# Side-chain replacements in a minibinder against a DUF4136 domain-containing protein

The surface covered by the binder consisted of several β-strands and the loops and helical residues beside them. The strands offered a mixture of hydrophobic and uncharged polar side chains, and charged groups lay in the flanking segments. This surface belonged to a DUF4136 domain-containing protein from a Cyclobacteriaceae bacterium, and the 71-residue minibinder met it with four strands and their adjoining loops.

Target sequence, possibly a single domain of the protein: MNYKYPLADEKLRSLLMLCLATLLFSCMSQTPHYNYADGNANQYFVTAFSLQYVPVKPEESSTGMYSGGEPAEIQLTQKQFNDLRQLFEKAISATSSHITDRVKMSGQVTRTTTSDTVMIILQPNAPEQIALESALKGLLGK

Starting binder sequence: DDDDKDLTIIVELLLKDGSLYPKPTAERIKNEDAVKDFAKEFKKKNPDAKGKLRVFILDKDGNIKKIVFDI

Here is the predicted structure of the unmutated complex.
Amino acid sequence: MNYKYPLADEKLRSLLMLCLATLLFSCMSQTPHYNYADGNANQYFVTAFSLQYVPVKPEESSTGMYSGGEPAEIQLTQKQFNDLRQLFEKAISATSSHITDRVKMSGQVTRTTTSDTVMIILQPNAPEQIALESALKGLLGK
Amino acid sequence: DDDDKDLTIIVELLLKDGSLYPKPTAERIKNEDAVKDFAKEFKKKNPDAKGKLRVFILDKDGNIKKIVFDI
Repeated sequence: MNYKYPLADEKLRSLLMLCLATLLFSCMSQTPHYNYADGNANQYFVTAFSLQYVPVKPEESSTGMYSGGEPAEIQLTQKQFNDLRQLFEKAISATSSHITDRVKMSGQVTRTTTSDTVMIILQPNAPEQIALESALKGLLGK
Repeated sequence: DDDDKDLTIIVELLLKDGSLYPKPTAERIKNEDAVKDFAKEFKKKNPDAKGKLRVFILDKDGNIKKIVFDI
């Protein structure tokens, strides 16, 4: 019945577990976050933990008639986020698919870190746009 | 403490014809109060940008802090 753990060992182990948890939390907060806007200005927001869809509503549209559908939010697994991150980074690096103007049907990709924000515009129907939209819609069940 | 400082905004303008303004912006701002000054300067620099301005204000972790319309 009476076993003796030195109290310092238990306090040290608990402290180390707490420190590990805080370090993991801090590392995740430094992970880049992403935004994708489709050709109709419907927005996708991607963090390490979530994907949020914020569609254009009729009252926000210039004609008053367009709806991007229903808002949605899901939690992301680490694998889902990493898969999305790879697609976002491929889009950002694919300079041959970038254009300067936000033309009809183009896609806008934004990456934000604590130190900078990068924004690029994908030409309509770029492979990187198609892949990114397919993945985002697939996660939201669209 | 300072979670409403050093924010990122994503800015879009929906033109009256239903198209998107060609020059979207993603920027860092000092705080949420700076959004109105940014919007004023944006419209001054882009006088042909007639439409509904949408500003998404993100916190440091990328979560939507606030959405501001039609400013």

All structures and outcomes described here came from computational prediction and assessment of the interface, and none was measured. Each trial made one replacement in the binder, starting from the best design so far and judged against it. A replacement was carried forward only where stated.

## Trial 1: F56L

Binder F56, in the third strand, lay against target Q43, F45 and V54. Introducing F56L gave a large decline in predicted binding, and the binder could no longer be placed reliably on the target. Leucine is hydrophobic too, so the patch probably needed the breadth of the aromatic ring.

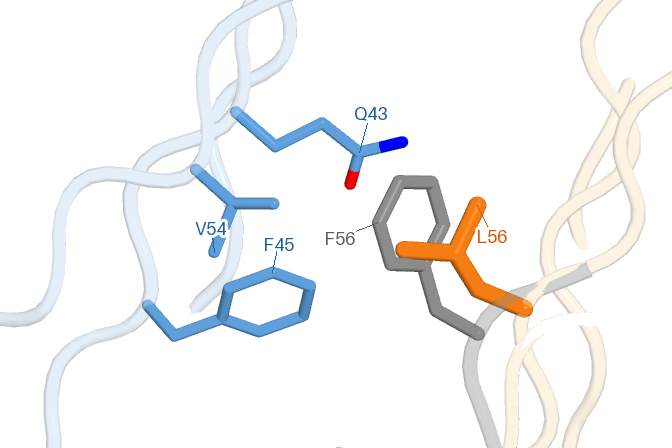
F56L beside target Q43, F45 and V54, with the old side chain in gray, the new one in orange and target residues in blue. Only one of the repeated predictions is pictured each time, with dashes for its possible hydrogen bonds; some don't hold up in repeat predictions, and the text doesn't count them.

## Trial 2: G62L

Binder G62, in the fourth strand, formed a backbone hydrogen bond to target H33. G62L made predicted binding much weaker and left the arrangement of the complex uncertain. Leucine may have been too large for a position where the backbone came so near the target.

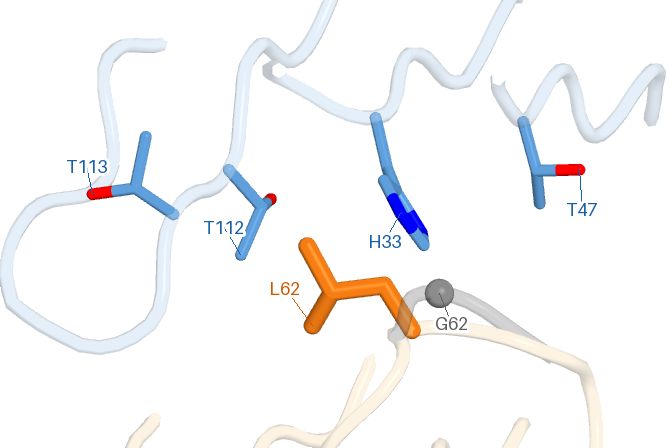
G62L with target H33, T47, T112 and T113.

## Trial 3: K16E

Binder K16 sat in a loop and only grazed target S62 and T63. Following K16E, the binder was predicted to bind about as tightly as the best design so far. Glutamate still brushed target S62, and the tolerance of a charge reversal suggested that this side chain contributed little.

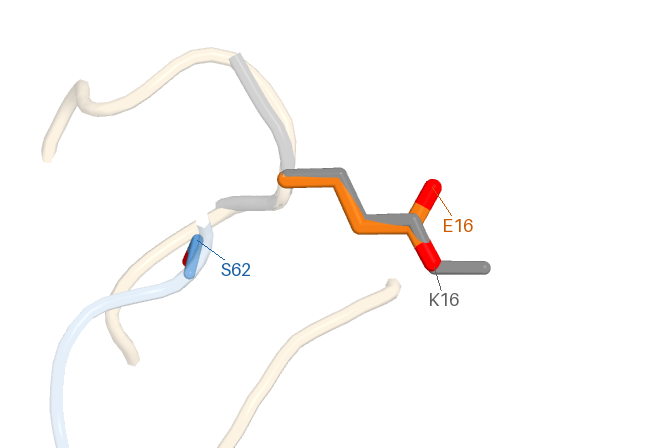
K16E near target S62.

## Trial 4: N63W

Binder N63, in the fourth strand, made slight contact with target T47 and S50. Introducing N63W brought a decline in predicted binding. No dependable model of the complex emerged, perhaps because the bulky indole ring could not be accommodated there.

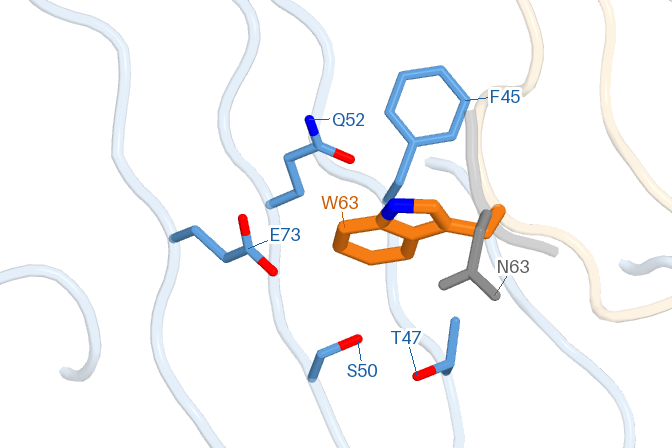
N63W with target F45, T47, S50 and Q52.

## Trial 5: A26V

Binder A26, in the second strand, rested on target M119. A26V made no appreciable difference to predicted binding. Valine kept that contact and also reached target T110 and T117, but the wider contact apparently brought no net benefit, and alanine stayed.

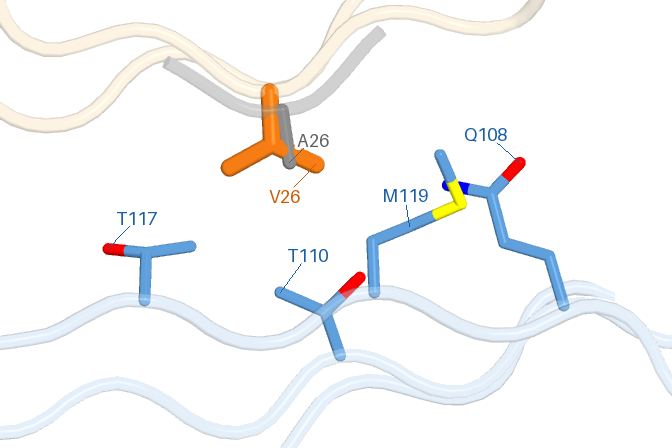
A26V among target T110, T117 and M119.

## Trial 6: E12D

Binder E12, in the first strand, touched target A41, hydrogen-bonded to target Q43 and formed a salt bridge with target R102. Following E12D, the binder was predicted to bind far more tightly, and the replacement was carried forward.

Aspartate, shorter by one methylene group, kept only the bond to target Q43. Elsewhere, binder L14 met target E60, and binder K23 gained packing and a salt bridge with target D101, while binder P24 and F69 lost contact with target Q108 and E60, respectively. The shorter acid may have let the binder settle into a better overall fit, outweighing the lost salt bridge.

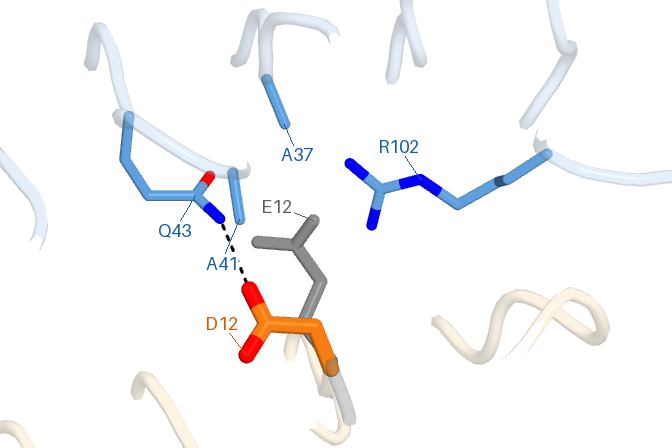
E12D with target A41, Q43 and R102.

## Trial 7: L15F

In the design now carrying E12D, first-strand residue L15 scarcely reached target S62. Introducing L15F lowered predicted binding. Phenylalanine was equally peripheral, but binder L14, L20 and K23 each lost a packing contact, although binder P24 regained target Q108. The ring may have acted indirectly, by displacing the strand and the following loop.

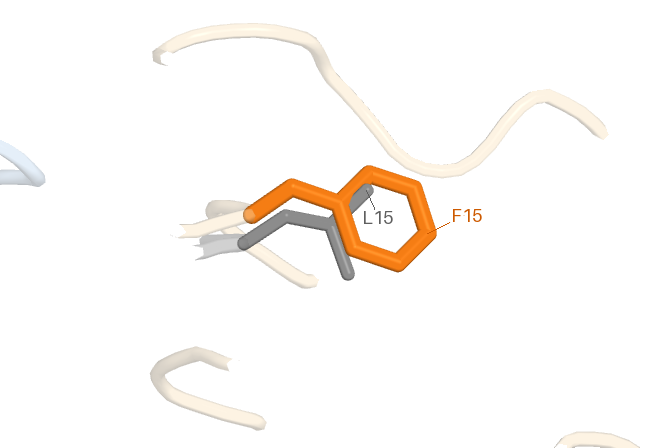
L15F, with no target residue near enough to be drawn.

## Trial 8: K23D

Binder loop residue K23 lay against target D101 and formed a salt bridge with it. K23D made predicted binding weaker. Aspartate found no lasting partner on the target. The likely cause was the exchange of an attractive charge pair for two acids that would repel each other.

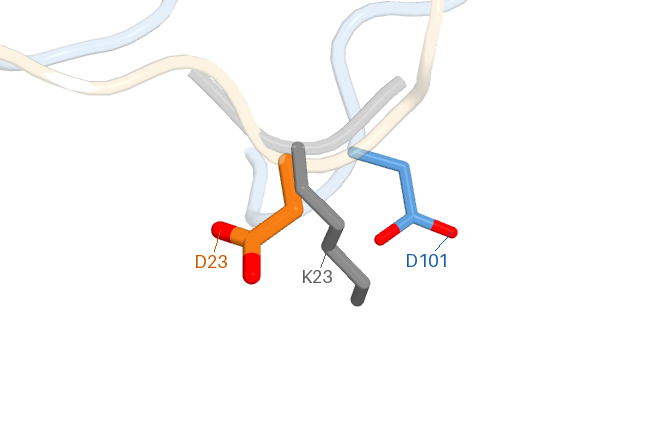
K23D beside target D101.

## Trial 9: L20F

Binder L20, in the same loop, rested against target A41 and R102. Following L20F, the binder was expected to bind much less tightly. The ring kept both partners and added target G39 and N40, and binder D12 gained a salt bridge with target R102. However, binder L14 lost its packing against target V56 and E60, suggesting that room for the ring came at the expense of the fit elsewhere.

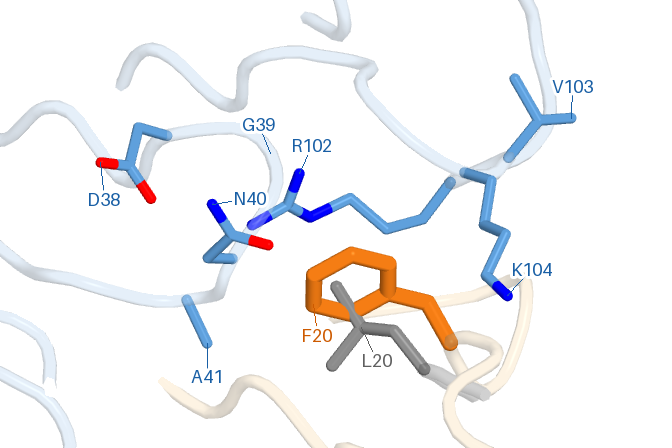
L20F among target G39, N40, A41 and R102.

## Trial 10: D61N

Binder D61, in the loop before the fourth strand, lightly touched target H33 and T47. Introducing D61N produced a decline in predicted binding. Asparagine, similar in shape but uncharged, made the same faint contacts, while binder R28 lost its packing against target S115. These changes did not clearly explain the result.

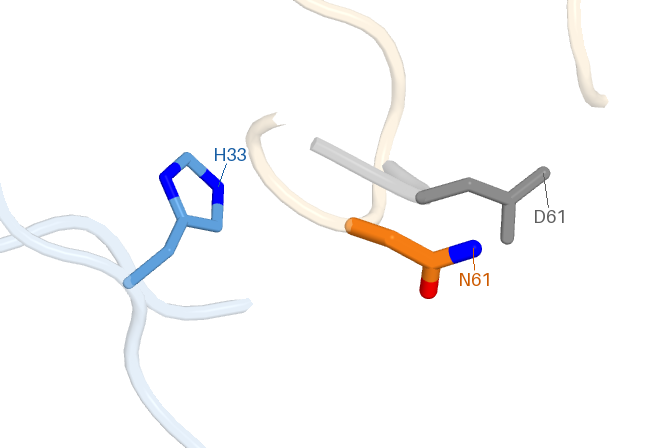
D61N near target H33.

## Trial 11: L20E

This trial placed an acid at binder L20, the loop residue lying against target A41 and R102. L20E made modelled binding weaker. Glutamate only skimmed target G39, R102, V103 and K104, forming no salt bridge with either basic residue, and binder K23 lost its bridge to target D101. Together with L20F, this suggested a preference for a hydrophobic side chain of moderate size.

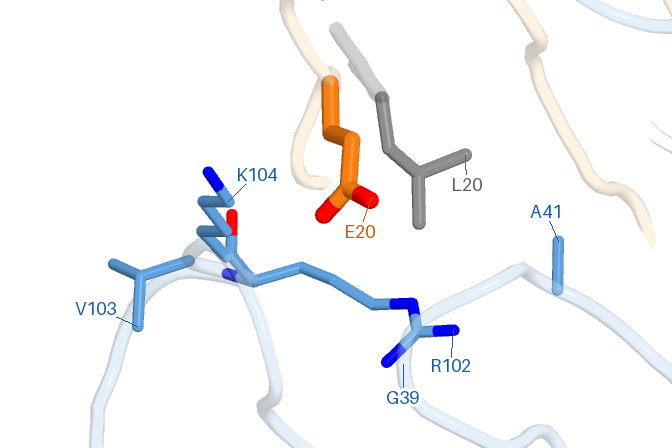
L20E with target G39, R102, V103 and K104.

## Trial 12: G62T

In the best design so far, binder G62 had only marginal contact with target H33 and T47. Following G62T, the binder was predicted to bind about as tightly as before. Threonine settled against target T47, while several packing contacts elsewhere lapsed. Glycine thus seemed dispensable if its substitute was compact, although leucine had been tried before E12D and the comparison was imperfect.

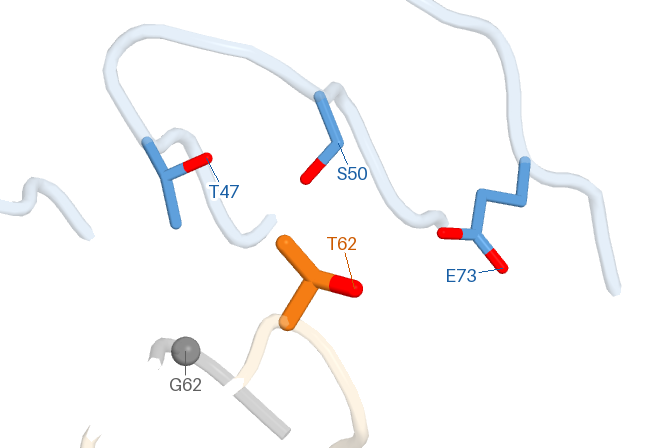
G62T near target T47, S50 and E73, with the old binder laid onto the new pose.

## Trial 13: I10S

Binder I10, in the first strand, lay against target N35 and T110. Introducing I10S led to a decline in predicted binding. Serine hydrogen-bonded to target N35 but gave up the packing, and binder L58 shifted from target F45 to target H33. The new bond probably could not compensate for the missing hydrophobic bulk.

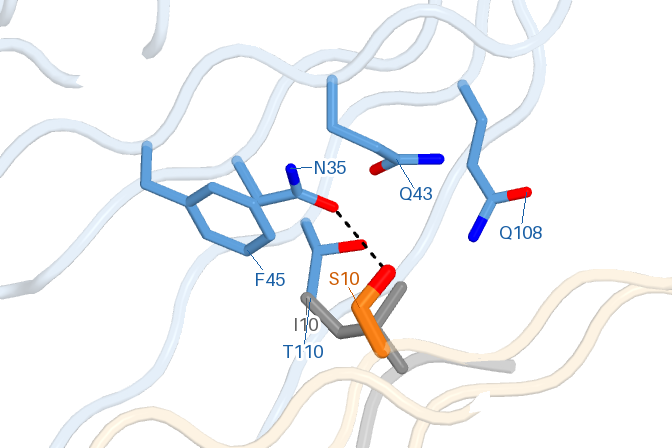
I10S with target N35, Q108 and T110.

## Trial 14: A26V

Binder A26, still resting on target M119, was again replaced by valine, this time in the presence of E12D. A26V made predicted binding much weaker. Valine touched target T110, T117 and M119 as in trial 5, so its own contacts did not explain the difference. Among shifts elsewhere, binder R54 lost its packing against target E60. The fit adopted with E12D may have left less room for a branched side chain.

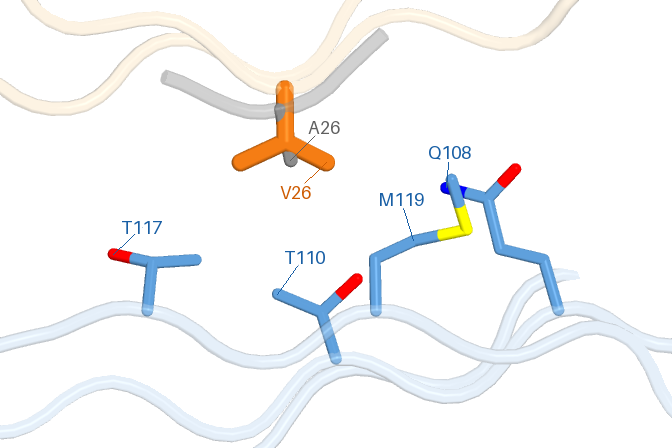
A26V with target Q108, T110, T117 and M119.

## Trial 15: P22L

Binder loop residue P22 leaned on target D101 and shared a backbone-to-backbone hydrogen bond with target R102. Following P22L, the binder was expected to bind less tightly. Leucine merely grazed target R102, and neighbouring binder K23 lost its salt bridge. The rigid proline had probably held the loop in a shape that supported both interactions.

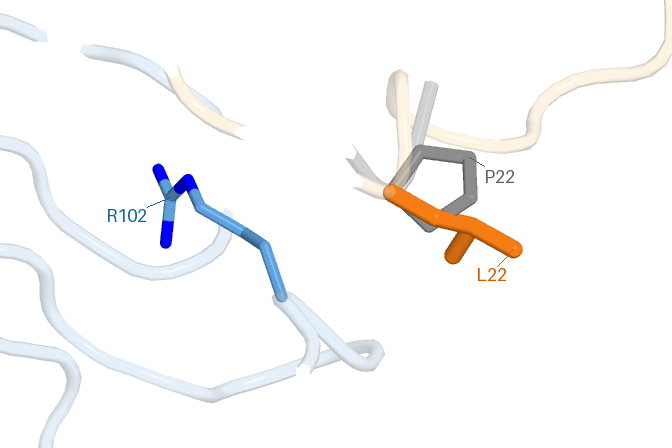
P22L near target R102, with the old binder laid onto the new pose.

## Trial 16: I64P

Binder I64, in the fourth strand, lay against target F45 and Q52. Introducing I64P gave an improvement in predicted binding, and the replacement was carried forward alongside E12D.

Proline kept both partners, and the backbones of binder D61 and G62 gained hydrogen bonds to target H33. Binder P24 regained target Q108, although binder L20, K23 and R28 each lost a packing contact. Proline often disrupts strands, but here its restricted backbone may have steadied the preceding turn against the target.

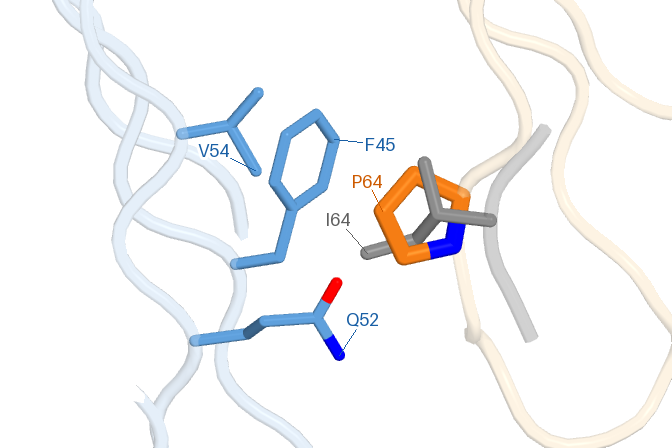
I64P with target F45, Q52 and V54.

## Trial 17: I10P

In the design carrying both replacements, binder I10 still rested on target N35 and T110. I10P made predicted binding far weaker. Proline only brushed target N35, Q108 and T110, and the hydrogen bonds to target H33 disappeared. As with serine, packing was lost, and proline, which lacks a backbone amide hydrogen, may also have distorted the first strand.

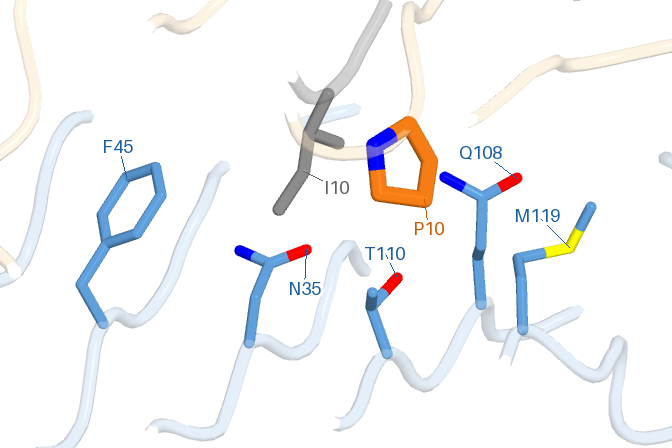
I10P among target N35, Q108 and T110.

## Trial 18: L15A

Binder L15 remained at the fringe of the interface, just within reach of target S62. Following L15A, the binder was predicted to bind less tightly. Alanine kept that faint contact, but binder P24 and A26 both lost their packing against target M119. Since larger and smaller side chains both fared worse, leucine probably helped to maintain the binder's own shape.

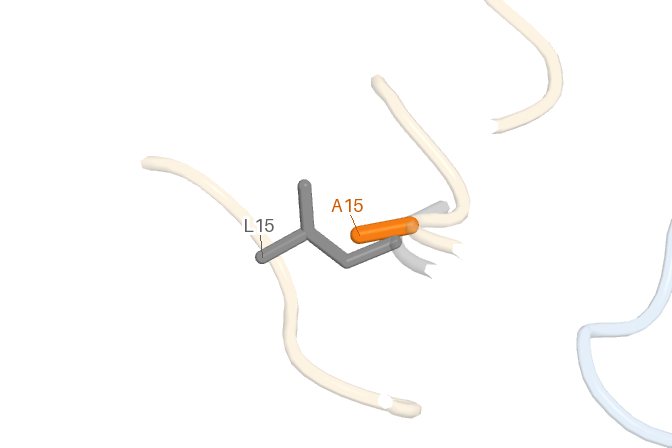
L15A, with no target residue close enough to appear.

## The design carrying E12D and I64P

The best design overall combined E12D and I64P, and its predicted binding was far better than that of the starting design. Its interface was modelled with confidence.

Final binder sequence: DDDDKDLTIIVDLLLKDGSLYPKPTAERIKNEDAVKDFAKEFKKKNPDAKGKLRVFILDKDGNPKKIVFDI

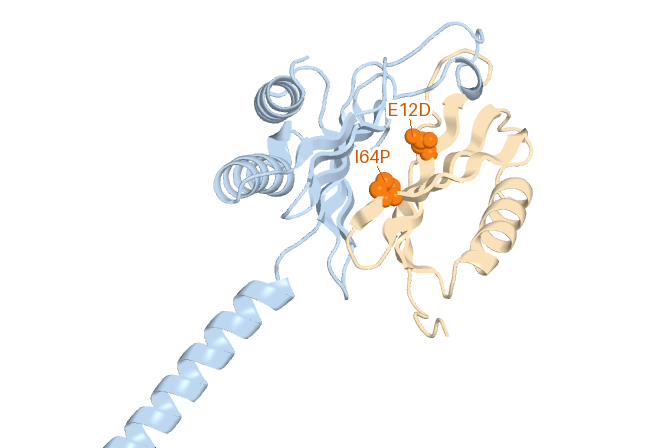
The final complex, with the target in pale blue, the binder in pale orange and the side chains changed by E12D and I64P as orange spheres.

Across the target's strands, the predictions favored closely fitted hydrophobic side chains: aromatic binder F56 on target Q43 and F45, branched binder I10 on target N35 and T110, and small binder A26 on target M119. They also favored a short acid at binder position 12, bonded to target Q43, and proline at binder position 64, against target F45 and Q52. The target loop bearing D101 and R102 was best served by the binder's medium-sized L20, rigid P22 and positive K23. Binder P24, on target M119 and I121, and binder R54, paired with target E60, also belonged to the interface but were never varied.

The predictions disfavored large side chains at binder positions 62 and 63, acids at 20 and 23, aromatic rings at 15 and 20, and serine or proline at 10, as well as valine at 26 once E12D was present. They favored keeping binder L15 and D61 despite their limited reach to the target. Added local contacts did not reliably improve predicted binding, which appeared to depend more on the fit of the whole surface.